The target is a HIT domain-containing protein from Cohaesibacter.

Target sequence: MSQFTLDPQLGADSLPLLELDLCTLRVMNDATYPWILMVPKQAGLAELIDLSIEDQHRLTDEIRAVSTALQAVTKCDKLNVAALGNMVRQLHIHVIARFEGDAAWPGPVWGKVPAVAYDEMDGNALIADMKRAIMAEL

Starting minibinder sequence: MTLLEKQLKIMEAPPEQSEVFNNLSPERKEAFIEAHLAIQARYQAKLIEAKANGASDDELIDIFLDYQDLAQELRDVAQAGGSPDELRAVADR

Predicted complex (target, then binder):
Amino acid sequence: MSQFTLDPQLGADSLPLLELDLCTLRVMNDATYPWILMVPKQAGLAELIDLSIEDQHRLTDEIRAVSTALQAVTKCDKLNVAALGNMVRQLHIHVIARFEGDAAWPGPVWGKVPAVAYDEMDGNALIADMKRAIMAEL
Amino acid sequence: MTLLEKQLKIMEAPPEQSEVFNNLSPERKEAFIEAHLAIQARYQAKLIEAKANGASDDELIDIFLDYQDLAQELRDVAQAGGSPDELRAVADR
Repeated sequence: MSQFTLDPQLGADSLPLLELDLCTLRVMNDATYPWILMVPKQAGLAELIDLSIEDQHRLTDEIRAVSTALQAVTKCDKLNVAALGNMVRQLHIHVIARFEGDAAWPGPVWGKVPAVAYDEMDGNALIADMKRAIMAEL
Repeated sequence: MTLLEKQLKIMEAPPEQSEVFNNLSPERKEAFIEAHLAIQARYQAKLIEAKANGASDDELIDIFLDYQDLAQELRDVAQAGGSPDELRAVADR
């Protein structure tokens, strides 16, 4: 029997946010960018095409809800949506709020600056705001 | 069925599907199951009553988010190595 387990590295790098129908959601523990991690809760997924066609549509619906919420909460200039699996093979989707002039602008966020852990109050506030905003988009 | 309605059905997920479950000792698995089911029963009852009373989507969301917070507390206690008594106690919060 297949059992979904979150990759230990993804768990170590992030804070719990919300459980959706298809994905578990987390906030990347890097205060430099408001950054949501979406992981579909099915064992053995490495690529988007490993999902059934129906579940690919469900994933898109959940990406829309998270993206709309993140934009509303952060007022970002752009969203970046990416699935990069070379370091962590388990399928995961990044949804990142980007601002002109942020630490990596205009490039991708990977490898630009060291991660800055959230202090507890700021992390909790972002999590609370995002939970409400995401649920409102369902 | 709306996406919100599908989301609310997460309250029906069996405890064995929780990510942390497989790593628990037998006594902690038993306690986790008890707490998980008690939390679900409480919030399923709240959801049923609210729907019968014509609750708005916002009210249903409030119930769901309260459920998710407590369910996450249970997972956090399990991940931190909580005893069977500590796991059971989460359901009373």

All structures and effects on binding described here are a computer model's predictions, presumably sensible but not measured.

## Q68K

Problem: What does the replacement Q68K, in the binder's third helix, do to the starting design?

Solution: The variant is a far poorer predicted binder. Q68 lies against target L18 and E19 and hydrogen-bonds to the E19 backbone. With lysine, the binder cannot be placed reliably. A longer, charged side chain probably cannot reproduce the amide's fit. The starting design remains the baseline.

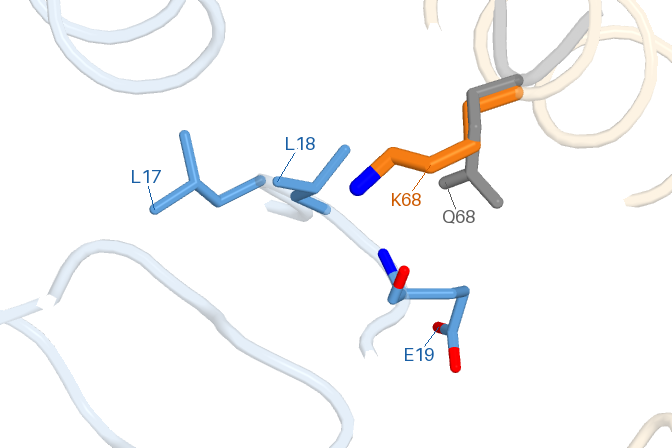
Q68K, with the variant overlaid on the earlier pose near target L17, L18 and E19; the old side chain is gray, the new one orange and the target's residues blue. Here and below, any dashes link polar atoms that lie close in one sampled model; the text goes by what most predictions agree on, which may be fewer bonds.

## I61H

Problem: How does I61H, earlier in the same helix, fare?

Solution: The modelled interface deteriorates sharply. Like isoleucine, histidine touches target M135, and it adds a hydrogen bond to that residue's backbone. But the first helix changes its contacts: binder K6 and K9 engage, while L3 and L4 leave target L138 and Q7 loses its bond to target E19. The ring may suit methionine less well than a compact aliphatic group does.

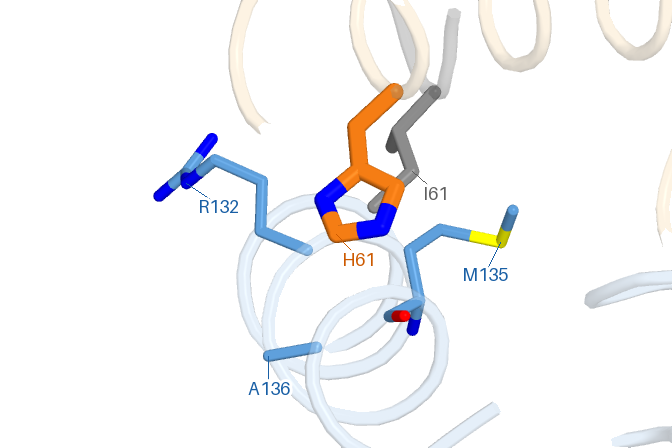
I61H beside target R132, M135 and A136.

## L65T and D69K

Problem: What follows from combining L65T and D69K in the third helix?

Solution: The pair is predicted to be strongly deleterious. Binder L65 rests on target K131, R132 and M135, and D69 forms a salt bridge with K131; the variant has no dependable placement. Threonine offers less nonpolar surface, and lysine would face a like charge, so either could be responsible.

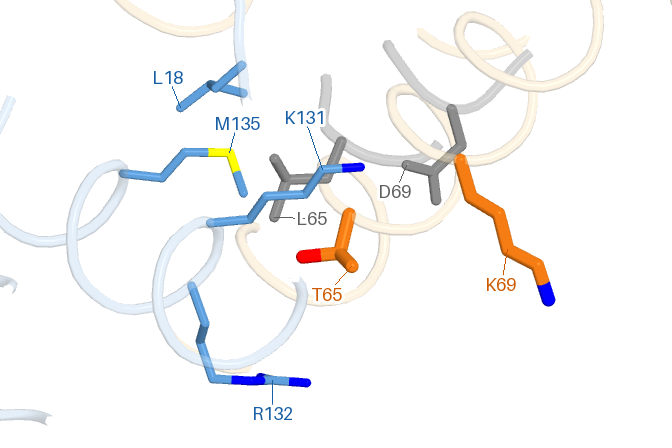
L65T and D69K near target L18, K131, R132 and M135.

## E19K

Problem: What if E19K reverses a charge in the binder's loop after the first helix?

Solution: This is expected to hurt badly. Binder E19 only grazes target F4, T5 and L6, yet with lysine the complex becomes uncertain. Such light contacts do not explain the loss, though the loop may depend on a negative charge here.

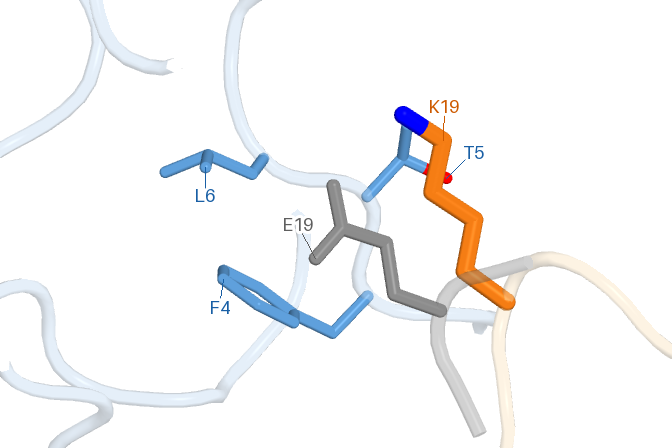
E19K beside target F4, T5 and L6.

## I61W

Problem: How does tryptophan do in the binder's third helix, as I61W?

Solution: It makes a much poorer predicted binder. Where isoleucine sits against target M135, tryptophan leaves no trustworthy arrangement of the two chains. Together with I61H, this suggests that the site accommodates aromatic rings poorly.

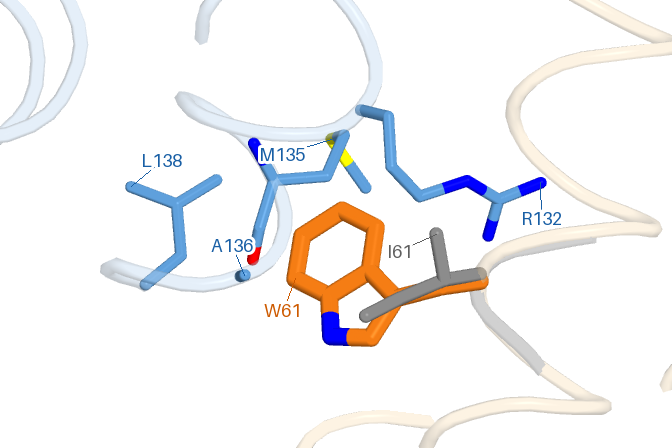
I61W, with the variant overlaid on the earlier pose near target R132, M135, A136 and L138.

## E19D and N22A

Problem: What is the effect of shortening two binder loop residues with E19D and N22A?

Solution: The modelled interface improves. D19 settles against target F4, which glutamate only brushed, while A22 gives up most of asparagine's contact with target Q3. Shorter side chains may let the loop sit closer while keeping its charge, but neither replacement can be credited alone. Both enter the baseline.

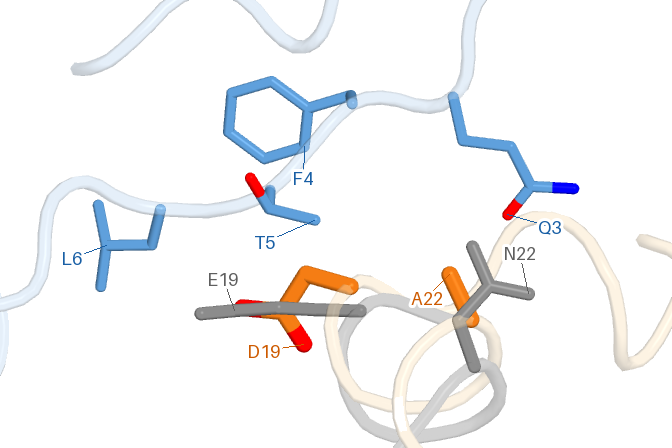
E19D and N22A beside target Q3, F4, T5 and L6.

## N23L

Problem: Does N23L, next along the binder's loop, change anything?

Solution: It is predicted to be neutral. Neither asparagine nor leucine touches the target consistently, so the added nonpolar surface apparently finds no partner. The baseline keeps N23.

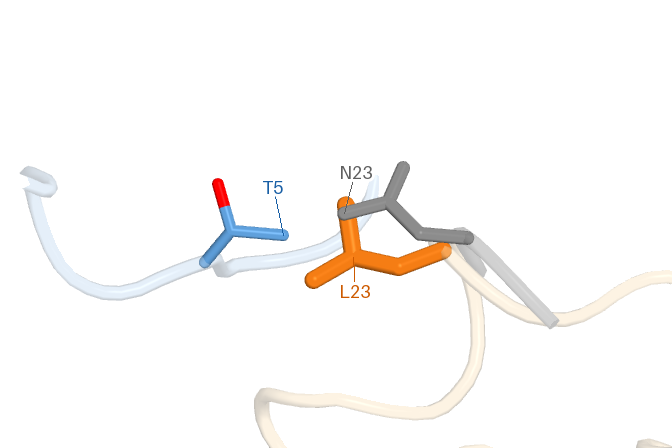
N23L near target T5.

## H36Y

Problem: What does H36Y do in the binder's second helix?

Solution: The variant is about as good a predicted binder as the baseline. Neither ring makes lasting contact with the target. Binder K6 picks up a contact with target D21 to no evident benefit, and H36 stays.

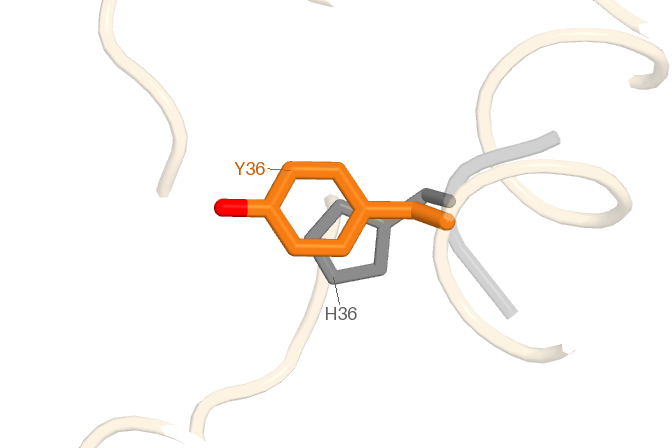
H36Y, with no target residue close enough to draw.

## A38K

Problem: What about adding a positive charge to that helix with A38K?

Solution: It is expected neither to help nor to hurt. Both alanine and lysine stay clear of the target, which probably explains the indifference. The baseline is unchanged.

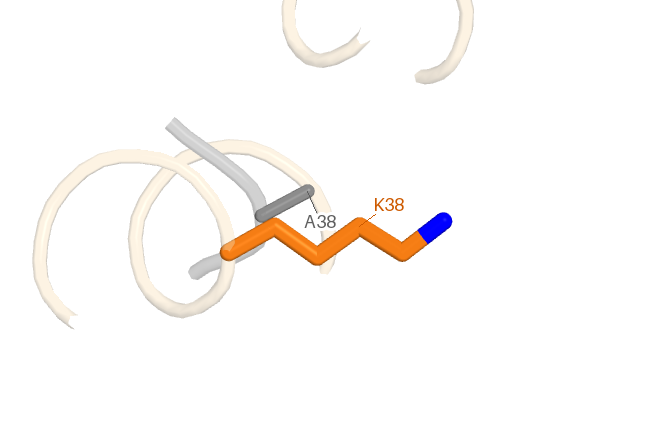
A38K, with no target residue within drawing range.

## Q68L and D69Y

Problem: How does the binder respond to Q68L and D69Y together?

Solution: The modelled interface deteriorates severely. Leucine cannot make glutamine's hydrogen bond to the target E19 backbone, and tyrosine cannot make aspartate's salt bridge with target K131. The binder's position becomes unreliable, plausibly because these polar anchors are gone, though their shares cannot be separated.

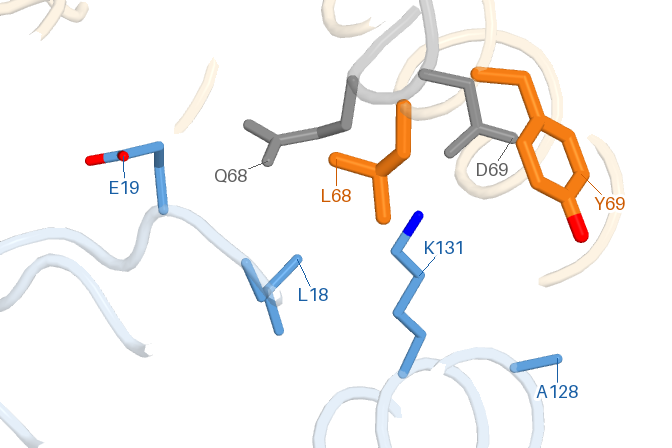
Q68L and D69Y near target L18, E19, A128 and K131.

## I10M

Problem: What comes of I10M in the binder's first helix?

Solution: The replacement is predicted to be deleterious. Isoleucine contacts target L20 and D21, whereas methionine keeps L20 but trades D21 for E19. The longer, unbranched chain may fill this spot less snugly, and I10 stays.

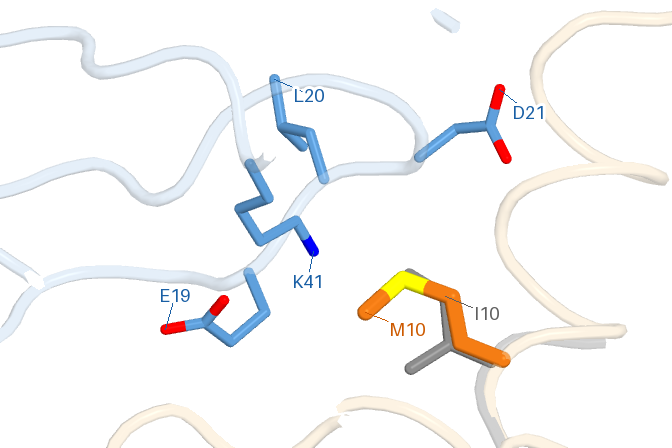
I10M beside target E19, L20, D21 and K41.

## D76W

Problem: What does D76W do farther along the binder's third helix?

Solution: It is expected to hurt. Tryptophan leans on target P16, which aspartate scarcely reaches. Binder K6 also gains a salt bridge with target D21 but approaches the like-charged target R58. That repulsion might contribute, though the contacts leave the cause unclear.

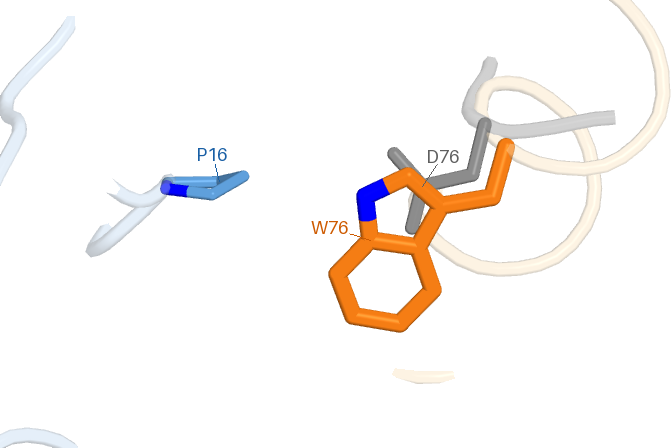
D76W beside target P16.

## E16D and Q72N

Problem: What happens when E16D shortens a binder loop residue and Q72N a third-helix residue?

Solution: The result is a far poorer predicted binder. D16 loses glutamate's faint contact with target Q3, and N72 no longer reaches target P16. Although binder S18 gains a backbone hydrogen bond to Q3, binder D19, L65 and Q68 lose target F4, M135 and L18, respectively. The loosening appears widespread and cannot be assigned to either replacement.

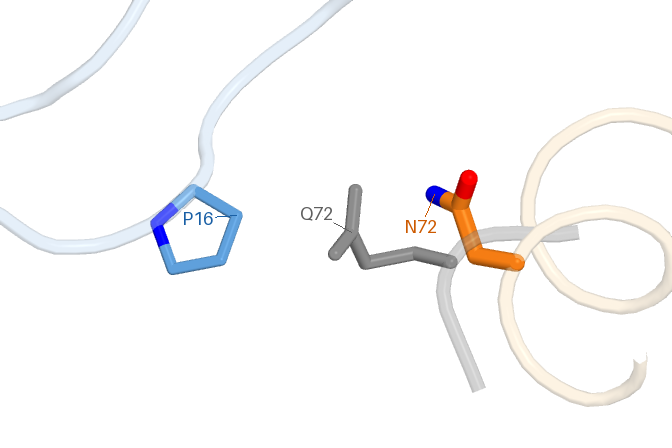
Q72N beside target P16.

## Q72L

Problem: How does Q72L alone compare with the binder's glutamine?

Solution: The modelled interface deteriorates. Leucine still touches target P16, and binder S18 gains a backbone hydrogen bond to target Q3, but binder K6 comes near target R58. Touching the proline is evidently not enough; glutamine's combination of reach and polarity may matter.

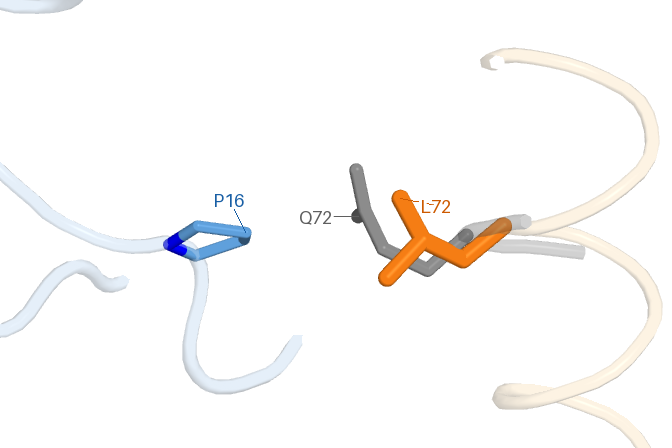
Q72L beside target P16.

## I10L

Problem: What is the effect of I10L, which puts an isomer into the binder's first helix?

Solution: It is predicted to be roughly neutral. Leucine preserves the contacts with target L20 and D21, although binder Q68 loses target L18. Alongside I10M, this suggests a preference for a branched aliphatic side chain. The baseline retains isoleucine.

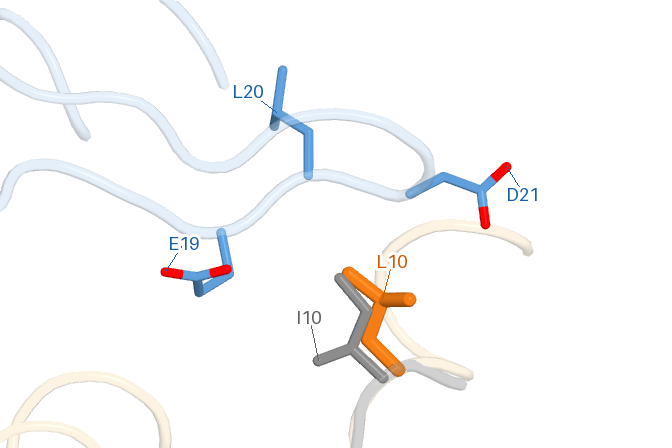
I10L beside target E19, L20 and D21.

## L65M and Q68D

Problem: How do L65M and Q68D fare together in the binder's third helix?

Solution: They are expected to hurt. M65 keeps target K131 and R132 but loses M135. D68 keeps target L18 and gains a salt bridge with K131, yet gives up the contact and hydrogen bond with target E19. Elsewhere, binder E16 bonds through its backbone to target Q3, and binder K6 nears target R58. The gains seem not to repay the losses, but neither replacement is tested alone.

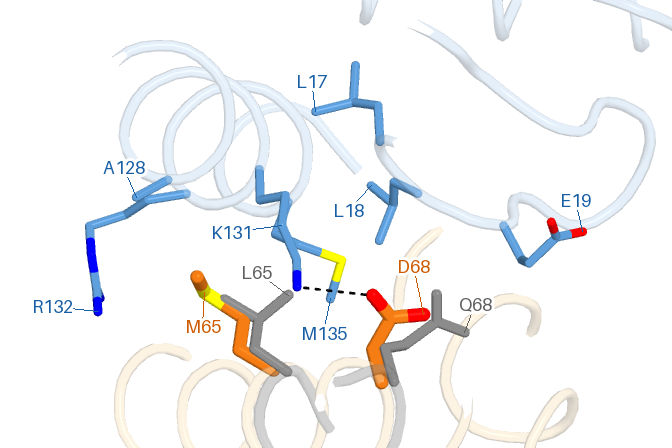
L65M and Q68D near target L18, E19, K131, R132 and M135.

## L4I

Problem: What does L4I do near the start of the binder's first helix?

Solution: The variant is a far better predicted binder. Leucine skims target M135 and L138, while isoleucine makes no consistent contact, so the gain is probably indirect. Binder K6 now lies against target L138 and hydrogen-bonds to its backbone, and K9 meets target D21. Meanwhile, binder L3 leaves L138, and Q7 loses target L20 and its bond to target E19. Isoleucine may reseat the helix, but similar changes accompany I61H, so these contacts alone do not explain the gain. L4I joins the baseline.

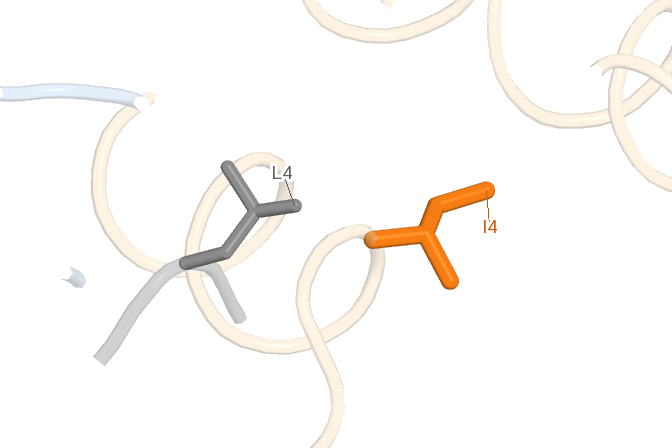
L4I, with the old binder overlaid on the new pose and no target residue close enough to draw.

## What the target wants

The best design carries L4I, E19D and N22A. It is a far better predicted binder than the starting design, with a confidently modelled interface.

Final sequence: MTLIEKQLKIMEAPPEQSDVFANLSPERKEAFIEAHLAIQARYQAKLIEAKANGASDDELIDIFLDYQDLAQELRDVAQAGGSPDELRAVADR

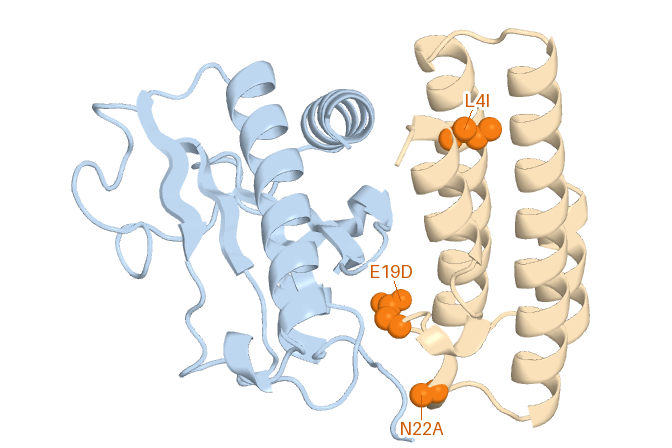
The whole final complex, with the target pale blue, the binder pale orange and the side chains that differ from the start as orange spheres.

The predictions favor a third helix that covers target M135 with the nonpolar I61, F64 and L65, flanked by acidic D62 and D69 pairing with target R132 and K131. They also favor glutamine at binder position 68, for the target's L18 and E19 backbone, and at 72, for target P16. Some of these preferences rest on paired replacements, and D62 and F64 are never varied.

In the first helix, the models prefer isoleucine at position 4 and a branched aliphatic residue at 10, against target L20 and D21, with binder K6 and K9 reaching target L138 and D21. In the loop, they favor D19 together with A22, beside target Q3, F4 and L6.

The predictions argue against aromatic rings at binder position 61, lysine at 19 or 68, methionine at 10, leucine at 72 and tryptophan at 76. The replacements tried at 23, 36 and 38 make little difference, and an extra contact alone is no guarantee of better predicted binding.